Student: The target is a pyridoxamine 5'-phosphate oxidase family protein from unclassified Bdellovibrio, and the binder is an antibody Fv, numbered sequentially along each chain.
Target sequence: MKPHHGQIGAMNETEALKLMEENRFAHLACHNRDDIYLVPISYICTDGFIYSHSESGRKIDIMRKNPHVCVQVEKIEDYSHWKSVIAWGDFEELHGYEANEAMRLLLKKVSEESGAPRLSSLGLDMAAQLESAIIYRIKIKKVTGRFESSNPTSVNL
Starting binder, heavy then light chain: VH: DVKLQESGGGSVKLGGSLKLSCVVSGFDFFLRTMSWVRQTPEKRLELVAVINGTGDYIYYPDNVKGRFTISRDNAENTLYLQMSSLKSEDTALYYCARIGPLDPDDNYWGQGTSVTVSS VL: DIQLTQSPASLAVSLGQRATISCRASQSLSPLLKIYAHWYQHKPGQPPKLLIKYNKELMSGVPARFSGSGSGTDFTLNIHPVEEEDTATYYCQHADFTHATFGGGTKLEIK

Modelled complex:
Amino acid sequence: MKPHHGQIGAMNETEALKLMEENRFAHLACHNRDDIYLVPISYICTDGFIYSHSESGRKIDIMRKNPHVCVQVEKIEDYSHWKSVIAWGDFEELHGYEANEAMRLLLKKVSEESGAPRLSSLGLDMAAQLESAIIYRIKIKKVTGRFESSNPTSVNL
Amino acid sequence: DVKLQESGGGSVKLGGSLKLSCVVSGFDFFLRTMSWVRQTPEKRLELVAVINGTGDYIYYPDNVKGRFTISRDNAENTLYLQMSSLKSEDTALYYCARIGPLDPDDNYWGQGTSVTVSS
Amino acid sequence: DIQLTQSPASLAVSLGQRATISCRASQSLSPLLKIYAHWYQHKPGQPPKLLIKYNKELMSGVPARFSGSGSGTDFTLNIHPVEEEDTATYYCQHADFTHATFGGGTKLEIK
Repeated sequence: MKPHHGQIGAMNETEALKLMEENRFAHLACHNRDDIYLVPISYICTDGFIYSHSESGRKIDIMRKNPHVCVQVEKIEDYSHWKSVIAWGDFEELHGYEANEAMRLLLKKVSEESGAPRLSSLGLDMAAQLESAIIYRIKIKKVTGRFESSNPTSVNL
Repeated sequence: DVKLQESGGGSVKLGGSLKLSCVVSGFDFFLRTMSWVRQTPEKRLELVAVINGTGDYIYYPDNVKGRFTISRDNAENTLYLQMSSLKSEDTALYYCARIGPLDPDDNYWGQGTSVTVSS
Repeated sequence: DIQLTQSPASLAVSLGQRATISCRASQSLSPLLKIYAHWYQHKPGQPPKLLIKYNKELMSGVPARFSGSGSGTDFTLNIHPVEEEDTATYYCQHADFTHATFGGGTKLEIK
């Protein structure tokens, strides 16, 4: 029996992971003592990891000191139609072989979105940028999601 | 301890159908991409199907596309392979595997289940 | 997708000698990004076993008589000296972020 209320509900783990994997932009929260930092990131979520790249800076400095982070994505259509997912996990900076494989993942995504069978000039510029960047991943430990969907009867007609 | 347990293999006639299962434990199944890989009698390892954690990404090579269906039940920690329109070329030892595409250390295989397709 | 071509298909080697197995990848994405080959051993009745990752890094417990080399698109597995327990089929493998790609395999027999 389903109530006729518009409800704020919980997403199951698979639904929450789906939103993470469908999106490419998120907010990353990191912290070390009093140093709290929340910034947007671009990312690819696959196989229980969130892969991303960054320039050196405050975000990376904080995460090197405290790897426990969370990543939030959302899809907001209006007041009554939204989803919000938080993934908690551990930051890992990648080097050597692992960074190379993560760069391949990131570049393949760009190639697929451009429709090119091989790297375009944009993809080659991205490859050069990624080679100088800090490549990292977040090992997902927990995913939760919440949503609201309107129900016309729950608007108290 | 990661464990992958295949079942459902057996003998089947040409054009027949068979459903393989793989029960997993020791990791958060819903997070992980899973694969079916087979070893043919000619000793070739061939990727058969891939499914990501959510089930939204599925890949089949051309030789099984349209005949095989990979699926998963994340609540039951179980991976499936539905095979239909079986050919003699489908005779193989079928493995359930978690193969980390970006981490080769993340490499776990079941014992395999044998499928024989006979005329 | 990257395709792997492995040779020879079978190899018979005298005990104590060297076995050499080749693997060639179809191409790479960029000269700045390298393709790595991983090597598996498969014995009947056992699941495939990862021997070598990233061209040359031996997995824990793998004897030093196994070695890997290569760069670009050409990779090699060497077994020296070959022992009776090395009778198996050997595969090179490259894992795309979405799926694994295997070479055709090389069956090693000891004379």

Tutor: Every structure and every binding outcome we discuss is a model's output; nothing here has been measured.

Student: The first mutant puts threonine in place of H:Asp28 and isoleucine in place of L:Lys34, both in first CDR loops. Is predicted binding gained or reduced?

Tutor: Reduced, by a large margin, so the start remains the best design so far. H:Asp28 has no steady target contact, and neither does its replacement. L:Lys34 makes a backbone hydrogen bond to the target's Asn100; isoleucine instead packs against Asn100 and Arg104. The pose also shifts, and L:Tyr36 stops packing on the target's Tyr97. Perhaps a greasy side chain suits this polar patch poorly, but the two swaps can't be separated.

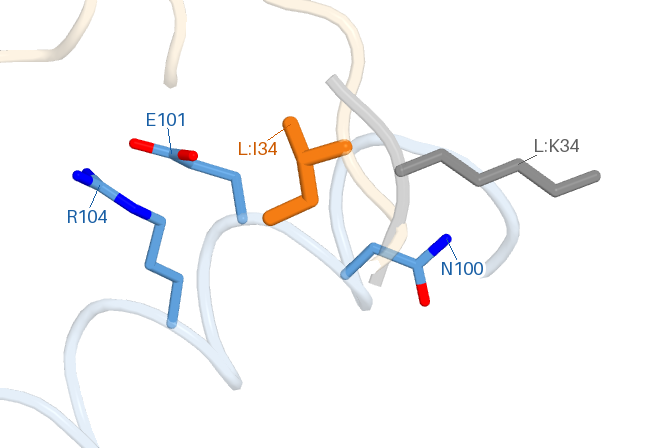
Isoleucine in place of L:Lys34 (orange, old side chain gray) near the target's Asn100, Glu101 and Arg104 (blue). The close-ups each come from a single predicted structure, whose polar contacts are dashed; the text counts only contacts that most of the models share.

Student: Next, isoleucine in place of H:Arg32 in CDR-H1, with glutamate in place of H:Asp103 in CDR-H3. Does the model say this raises, lowers or preserves binding?

Tutor: It lowers it, by a lot in the prediction, and the start stays in front. H:Arg32 forms a salt bridge with the target's Asp47 and hydrogen-bonds to its backbone, while H:Asp103 touches nothing steadily. The model finds no reliable docking for the mutant, so its new contacts are unknown. A likely reason is that isoleucine has no charge to offer Asp47.

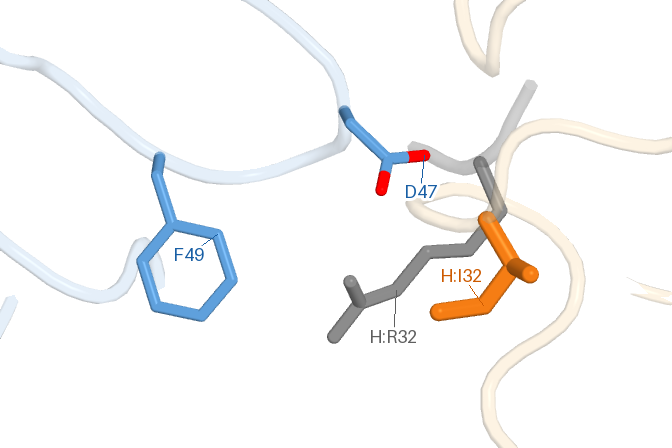
Isoleucine in place of H:Arg32, laid onto the earlier design's pose, near the target's Asp47 and Phe49.

Student: Now phenylalanine in place of H:Leu31 and asparagine in place of H:Arg32. Does that pair cost us anything in predicted binding?

Tutor: Yes, a great deal is predicted to be lost, and the start is kept. H:Leu31 packs on the target's Leu17 and Gly48 and shares a backbone-to-backbone hydrogen bond with Gly48. Its neighbor H:Arg32 holds Asp47. Asparagine is polar but uncharged, so losing the salt bridge may again matter. With no trustworthy pose, phenylalanine's share stays open.

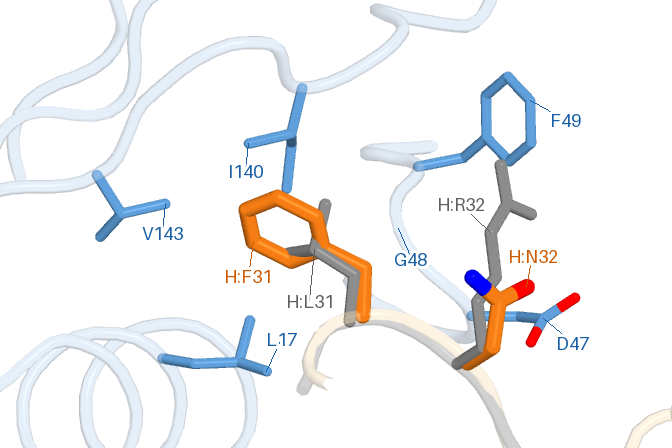
Phenylalanine in place of H:Leu31 and asparagine in place of H:Arg32, laid onto the earlier pose, near the target's Leu17, Asp47 and Gly48.

Student: Following histidine in place of H:Thr33 and glutamate in place of H:Gly100, how does the mutant compare with the best design so far in predicted binding?

Tutor: It is predicted to bind far worse, so nothing carries forward. H:Thr33, in CDR-H1, gives a backbone hydrogen bond to the target's Asp47; H:Gly100, in CDR-H3, lies only lightly against the same residue. The model can't place this mutant securely. Glutamate would bring a negative charge toward a negative aspartate, which may be part of the trouble.

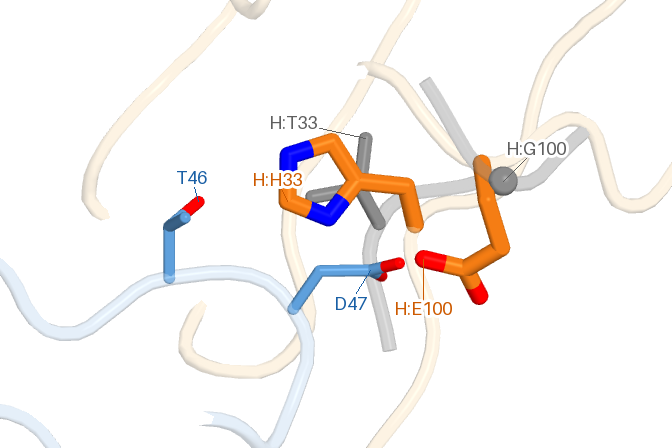
Histidine in place of H:Thr33 and glutamate in place of H:Gly100, laid onto the earlier pose, near the target's Thr46 and Asp47.

Student: I'm tempted to drop the mutant with tyrosine in place of H:Arg32 and phenylalanine in place of L:Leu32. Would that mean missing a better predicted binder?

Tutor: No, drop it; predicted binding falls steeply and the start holds its place. H:Arg32 is the salt-bridge partner of the target's Asp47, and tyrosine can't replace that charge. L:Leu32, in CDR-L1, has only slight contact with Ala127 and Glu131. The docking is too uncertain to say what phenylalanine does there.

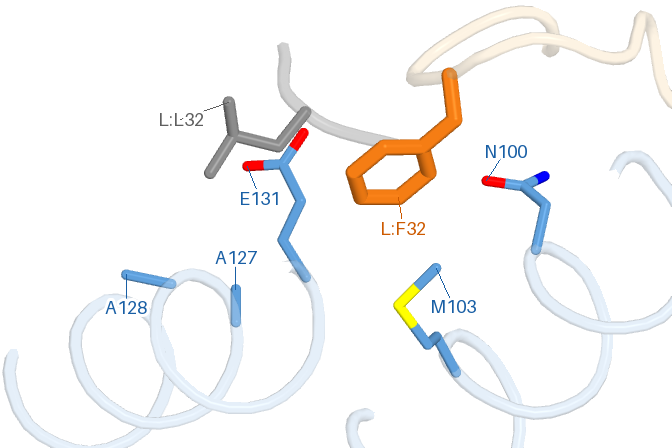
Phenylalanine in place of L:Leu32, laid onto the earlier pose, near the target's Met103, Ala127, Ala128 and Glu131.

Student: Take asparagine in place of H:Phe30 and tyrosine in place of H:Asp106. Is predicted binding gained or reduced?

Tutor: Reduced, and heavily; the start is still the one to beat. H:Phe30, in CDR-H1, packs on the target's Glu13 and Leu17. H:Asp106, in CDR-H3, sits near Asp47, a like charge, so replacing it might have looked harmless. The mutant has no dependable pose. Asparagine's smaller, polar side chain probably covers Leu17 less well, though either swap could be to blame.

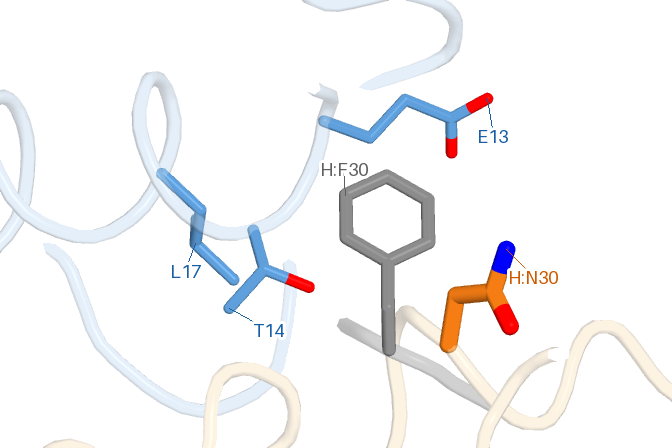
Asparagine in place of H:Phe30, laid onto the earlier pose, near the target's Glu13, Thr14 and Leu17.

Student: The same position again: threonine in place of H:Phe30, plus leucine in place of H:Pro101. Does it raise, lower or preserve predicted binding?

Tutor: It lowers it, again by a large predicted margin, and the start is retained. Threonine, like asparagine, lacks the aromatic bulk that packs on the target's Glu13 and Leu17, which fits the result. H:Pro101, in CDR-H3, only grazes Asp47 beforehand, and the unsettled docking leaves leucine's effect unknown.

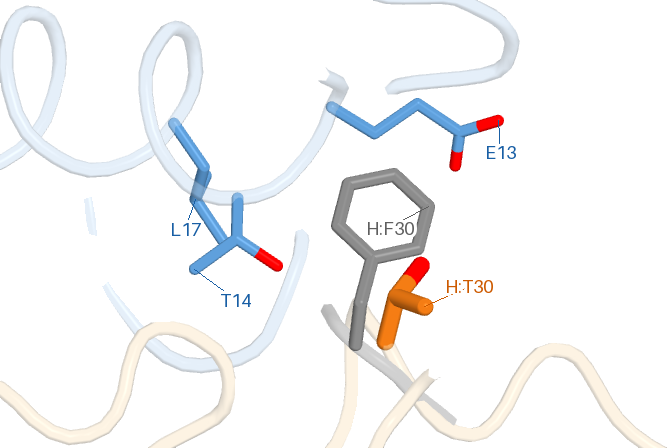
Threonine in place of H:Phe30, laid onto the earlier pose, near the target's Glu13, Thr14 and Leu17.

Student: What about lysine in place of H:Phe30 and glutamine in place of L:Phe97? Any cost in predicted binding?

Tutor: Yes, a large one, so the start remains ahead. Lysine might have been expected to attract the target's Glu13, yet that possible charge pairing doesn't rescue the mutant. Losing the aromatic ring is a plausible reason. L:Phe97, in CDR-L3, packs on the target's Leu105, and glutamine may also contribute; the model gives no firm pose to judge by.

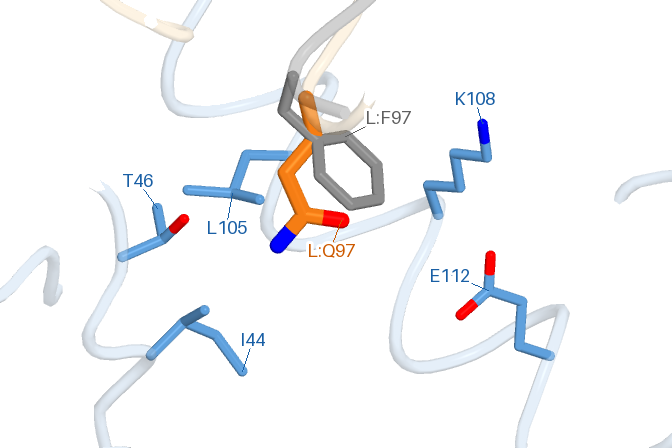
Glutamine in place of L:Phe97, laid onto the earlier pose, near the target's Leu105, Lys108 and Glu112.

Student: Following isoleucine in place of H:Asp106 and tyrosine in place of L:Phe97, how does the mutant compare with the best design so far?

Tutor: It is predicted to bind worse, a plain drop but not among the steepest, and the start stands. Tyrosine keeps the packing on the target's Leu105 and adds contacts with Lys108 and Glu112, including hydrogen bonds. Isoleucine touches Asp47 and Phe49 only lightly. Meanwhile H:Arg98 takes over the salt bridge to Asp47 from H:Arg32. That rearrangement may be unfavorable, but the contacts don't settle it.

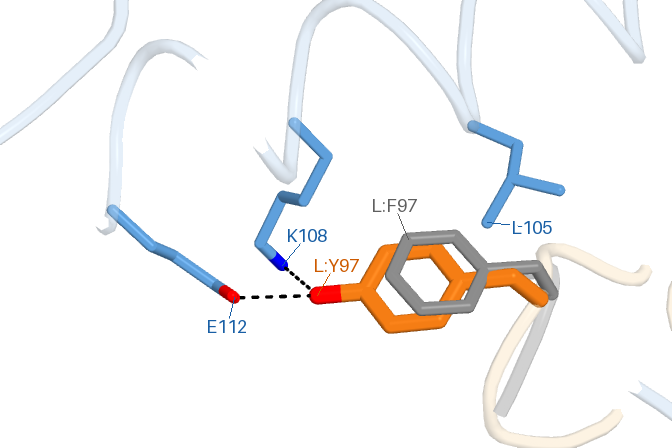
Tyrosine in place of L:Phe97, near the target's Leu105, Lys108 and Glu112.

Student: Should I drop the mutant with histidine in place of H:Asp56 and arginine in place of L:Tyr36, or would I miss a better predicted binder?

Tutor: Drop it; predicted binding declines sharply, and the start is unchanged. H:Asp56, in CDR-H2, forms a salt bridge with the target's Lys18, although Glu22 is also close. L:Tyr36, in CDR-L1, packs on Tyr97 and Asn100. Histidine gives up the negative charge facing Lys18, and arginine gives up an aromatic ring beside Tyr97. Either loss could matter, and no clear docking separates them.

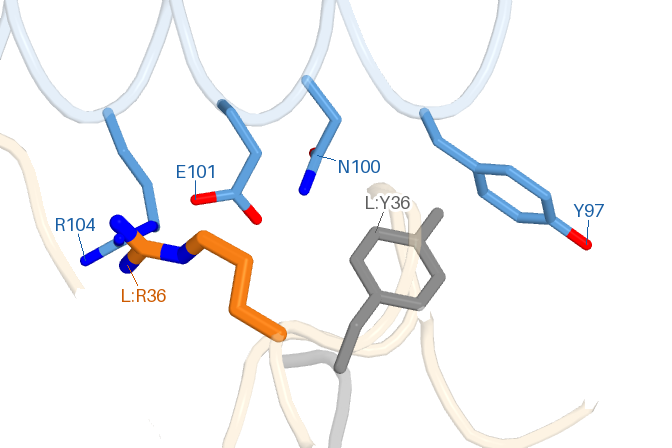
Arginine in place of L:Tyr36, laid onto the earlier pose, near the target's Tyr97, Asn100 and Arg104.

Student: Glutamate in place of H:Asp103, with tyrosine in place of L:Phe97 once more. Is predicted binding gained or reduced?

Tutor: Neither; it is predicted to be about the same, so the start is kept. Glutamate reaches a salt bridge with the target's Arg137 but also comes near Glu92 and Glu98, so attraction and repulsion may offset. Tyrosine still packs on Leu105 and now on Lys108. Since tyrosine is tolerated here, it looks less likely to be the sole cause of the earlier drop alongside isoleucine at H:106.

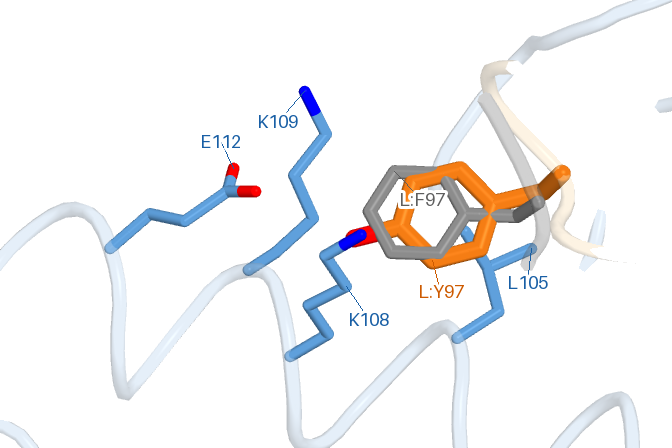
Tyrosine in place of L:Phe97, near the target's Leu105, Lys108, Lys109 and Glu112.

Student: Tyrosine in place of H:Arg32 returns, now with glycine in place of L:Ala95 in CDR-L3. Does it raise, lower or preserve predicted binding?

Tutor: It lowers it, by a wide predicted margin, and the start stays. This time the pose is readable: tyrosine packs on the target's Asp47, but the salt bridge is gone. H:Thr33 gains a hydrogen bond to Asp47, and that doesn't make up the difference. The missing positive charge is the likeliest reason, though glycine, which trades slight contact with Glu101 and Arg104 for a light touch on Tyr97, could add to it.

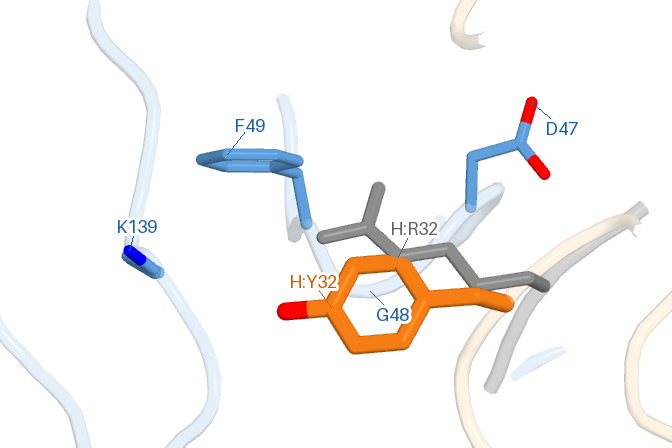
Tyrosine in place of H:Arg32, near the target's Asp47, Gly48, Phe49 and Lys139.

Student: Does glutamate in place of H:Gly100 together with tryptophan in place of L:Phe97 cost us predicted binding?

Tutor: Yes, a lot, and the start holds. Glutamate again puts a negative charge near the target's Asp47, the likelier problem given its earlier showing. Tryptophan keeps an aromatic ring near Leu105 but is bulkier than phenylalanine. The model can't dock the mutant with confidence, so neither swap is cleared.

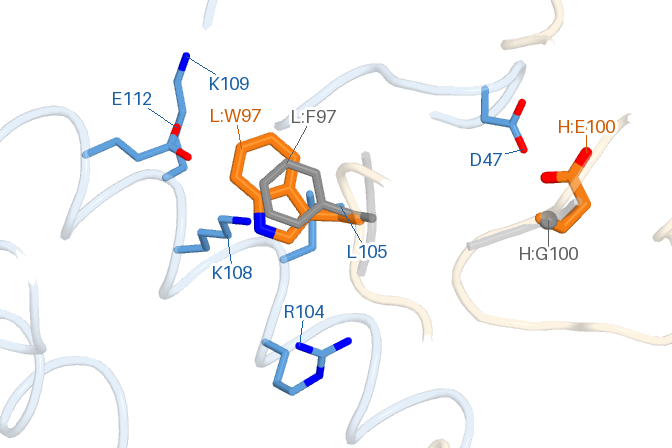
Tryptophan in place of L:Phe97 and glutamate in place of H:Gly100, laid onto the earlier pose, near the target's Asp47, Leu105 and Lys108.

Student: Following tryptophan in place of L:Glu57, in CDR-L2, and aspartate in place of L:Phe97, how does the mutant compare with the best design so far?

Tutor: It is predicted to bind better, and both swaps are carried forward. L:Glu57 already packs on the target's Tyr97; tryptophan keeps that packing and adds a hydrogen bond. Aspartate still packs on Leu105 and gains a salt bridge with Lys108. Opposite charges meeting there may help, but the two swaps came together, so neither earns the credit alone.

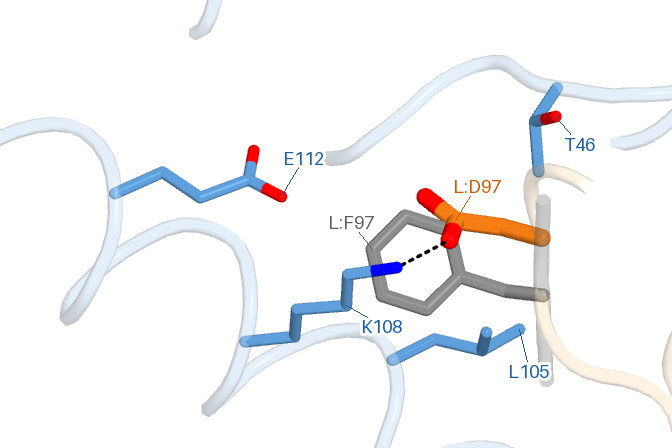
Aspartate in place of L:Phe97, near the target's Thr46, Leu105, Lys108 and Glu112.

Student: On that new best, phenylalanine in place of H:Tyr57 and phenylalanine in place of L:Pro31. Drop it, or would we miss a better predicted binder?

Tutor: Drop it; predicted binding falls far below the best design so far, which keeps L:Trp57 and L:Asp97. Neither H:Tyr57, in CDR-H2, nor L:Pro31, in CDR-L1, has a steady target contact beforehand, and the mutant's pose is unreliable. The contacts simply don't explain this one.

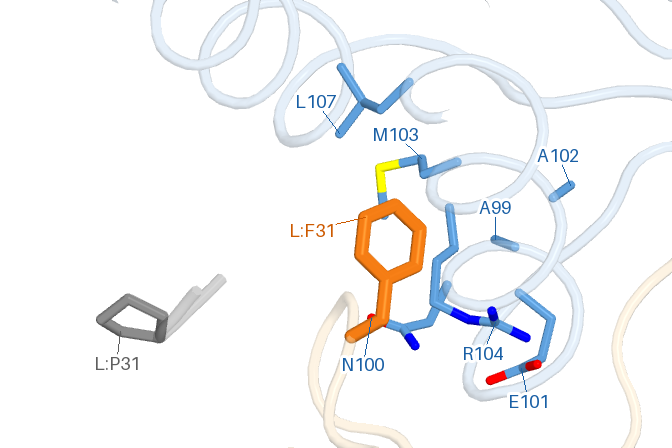
Phenylalanine in place of L:Pro31, laid onto the earlier pose, near the target's Asn100, Met103, Arg104 and Leu107.

Student: Two CDR-H2 swaps: serine in place of H:Asn52 and alanine in place of H:Thr54. Is predicted binding gained or reduced?

Tutor: Gained, so both join L:Trp57 and L:Asp97 in the best design so far. Serine keeps the hydrogen bond to the target's Glu21. Alanine still packs on Leu17 and Lys18, now meets Glu21 too, and makes a backbone hydrogen bond to it. H:Gly53 and H:Asp56 add backbone hydrogen bonds to Glu21, while H:Asp56 stops packing on Lys18. Smaller side chains may let the loop sit closer, but the swaps aren't separable.

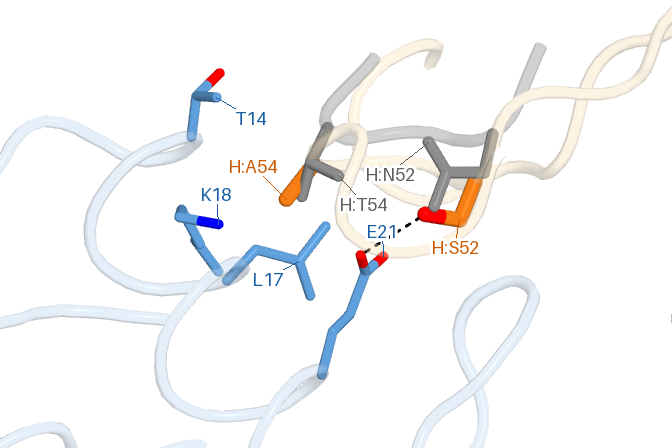
Alanine in place of H:Thr54 and serine in place of H:Asn52, near the target's Leu17, Lys18 and Glu21.

Student: On top of those four, histidine in place of H:Arg32 and threonine in place of L:Lys34. Does it raise, lower or preserve predicted binding?

Tutor: It lowers it, by a large predicted margin, so neither swap is kept. Histidine has only faint contact with the target's Asp47, and the salt bridge disappears; histidine is a weaker positive charge than arginine, a probable reason. Threonine's backbone hydrogen bond goes to Arg104 rather than Asn100. Several Glu21 contacts from CDR-H2 also loosen.

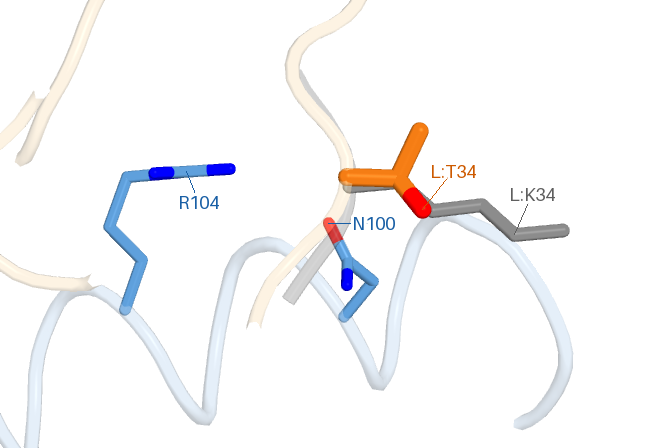
Threonine in place of L:Lys34, near the target's Asn100 and Arg104.

Student: So which design finishes on top?

Tutor: The one carrying H:Ser52, H:Ala54, L:Trp57 and L:Asp97. It is predicted to bind far better than the start.
Final binder, heavy then light chain: VH: DVKLQESGGGSVKLGGSLKLSCVVSGFDFFLRTMSWVRQTPEKRLELVAVISGAGDYIYYPDNVKGRFTISRDNAENTLYLQMSSLKSEDTALYYCARIGPLDPDDNYWGQGTSVTVSS VL: DIQLTQSPASLAVSLGQRATISCRASQSLSPLLKIYAHWYQHKPGQPPKLLIKYNKWLMSGVPARFSGSGSGTDFTLNIHPVEEEDTATYYCQHADDTHATFGGGTKLEIK

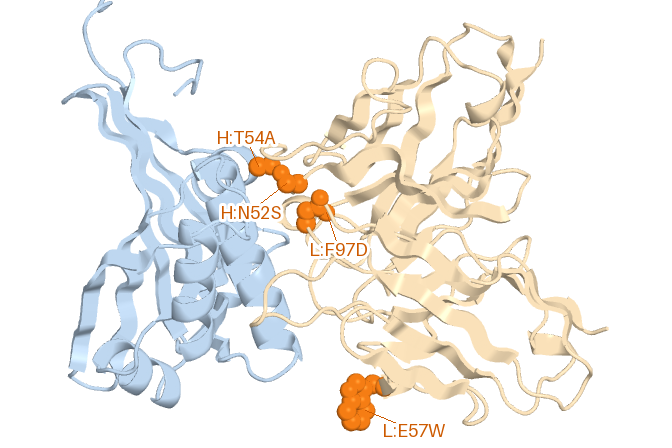
The whole final complex, with the target in pale blue, the binder in pale orange, and the side chains that differ from the start as orange spheres.

Student: What does this target seem to want from a binder?

Tutor: First, the predictions favor arginine at H:32, facing the target's Asp47. Isoleucine, asparagine, tyrosine and histidine all fare far worse there, always with a partner swap, but the pattern is consistent. Near that same aspartate, avoid adding negative charge: both mutants with glutamate at H:100 fall sharply.

Second, they favor a large aromatic at H:30 against Glu13 and Leu17. Asparagine, threonine and lysine all accompany steep losses.

Third, CDR-H2 should meet Glu21 closely. Small residues at H:52 and H:54 accompany a predicted gain, with backbone hydrogen bonds doing much of the contacting. Keeping aspartate at H:56 looks prudent, on the evidence of one paired swap.

Student: And the light chain?

Tutor: Keep L:Tyr36, an aromatic that packs on Tyr97 and Asn100, and keep L:Lys34, whose backbone bonds to Asn100; isoleucine and threonine there both come with large losses. At L:97, near Leu105 and Lys108, aspartate appears in the winning pair and tyrosine can be tolerated, while glutamine and tryptophan appear only in mutants that fall badly, each beside another suspect swap. Tryptophan at L:57 belongs to that winning pair too, but it shows no steady contact in the final model, so its own value remains uncertain.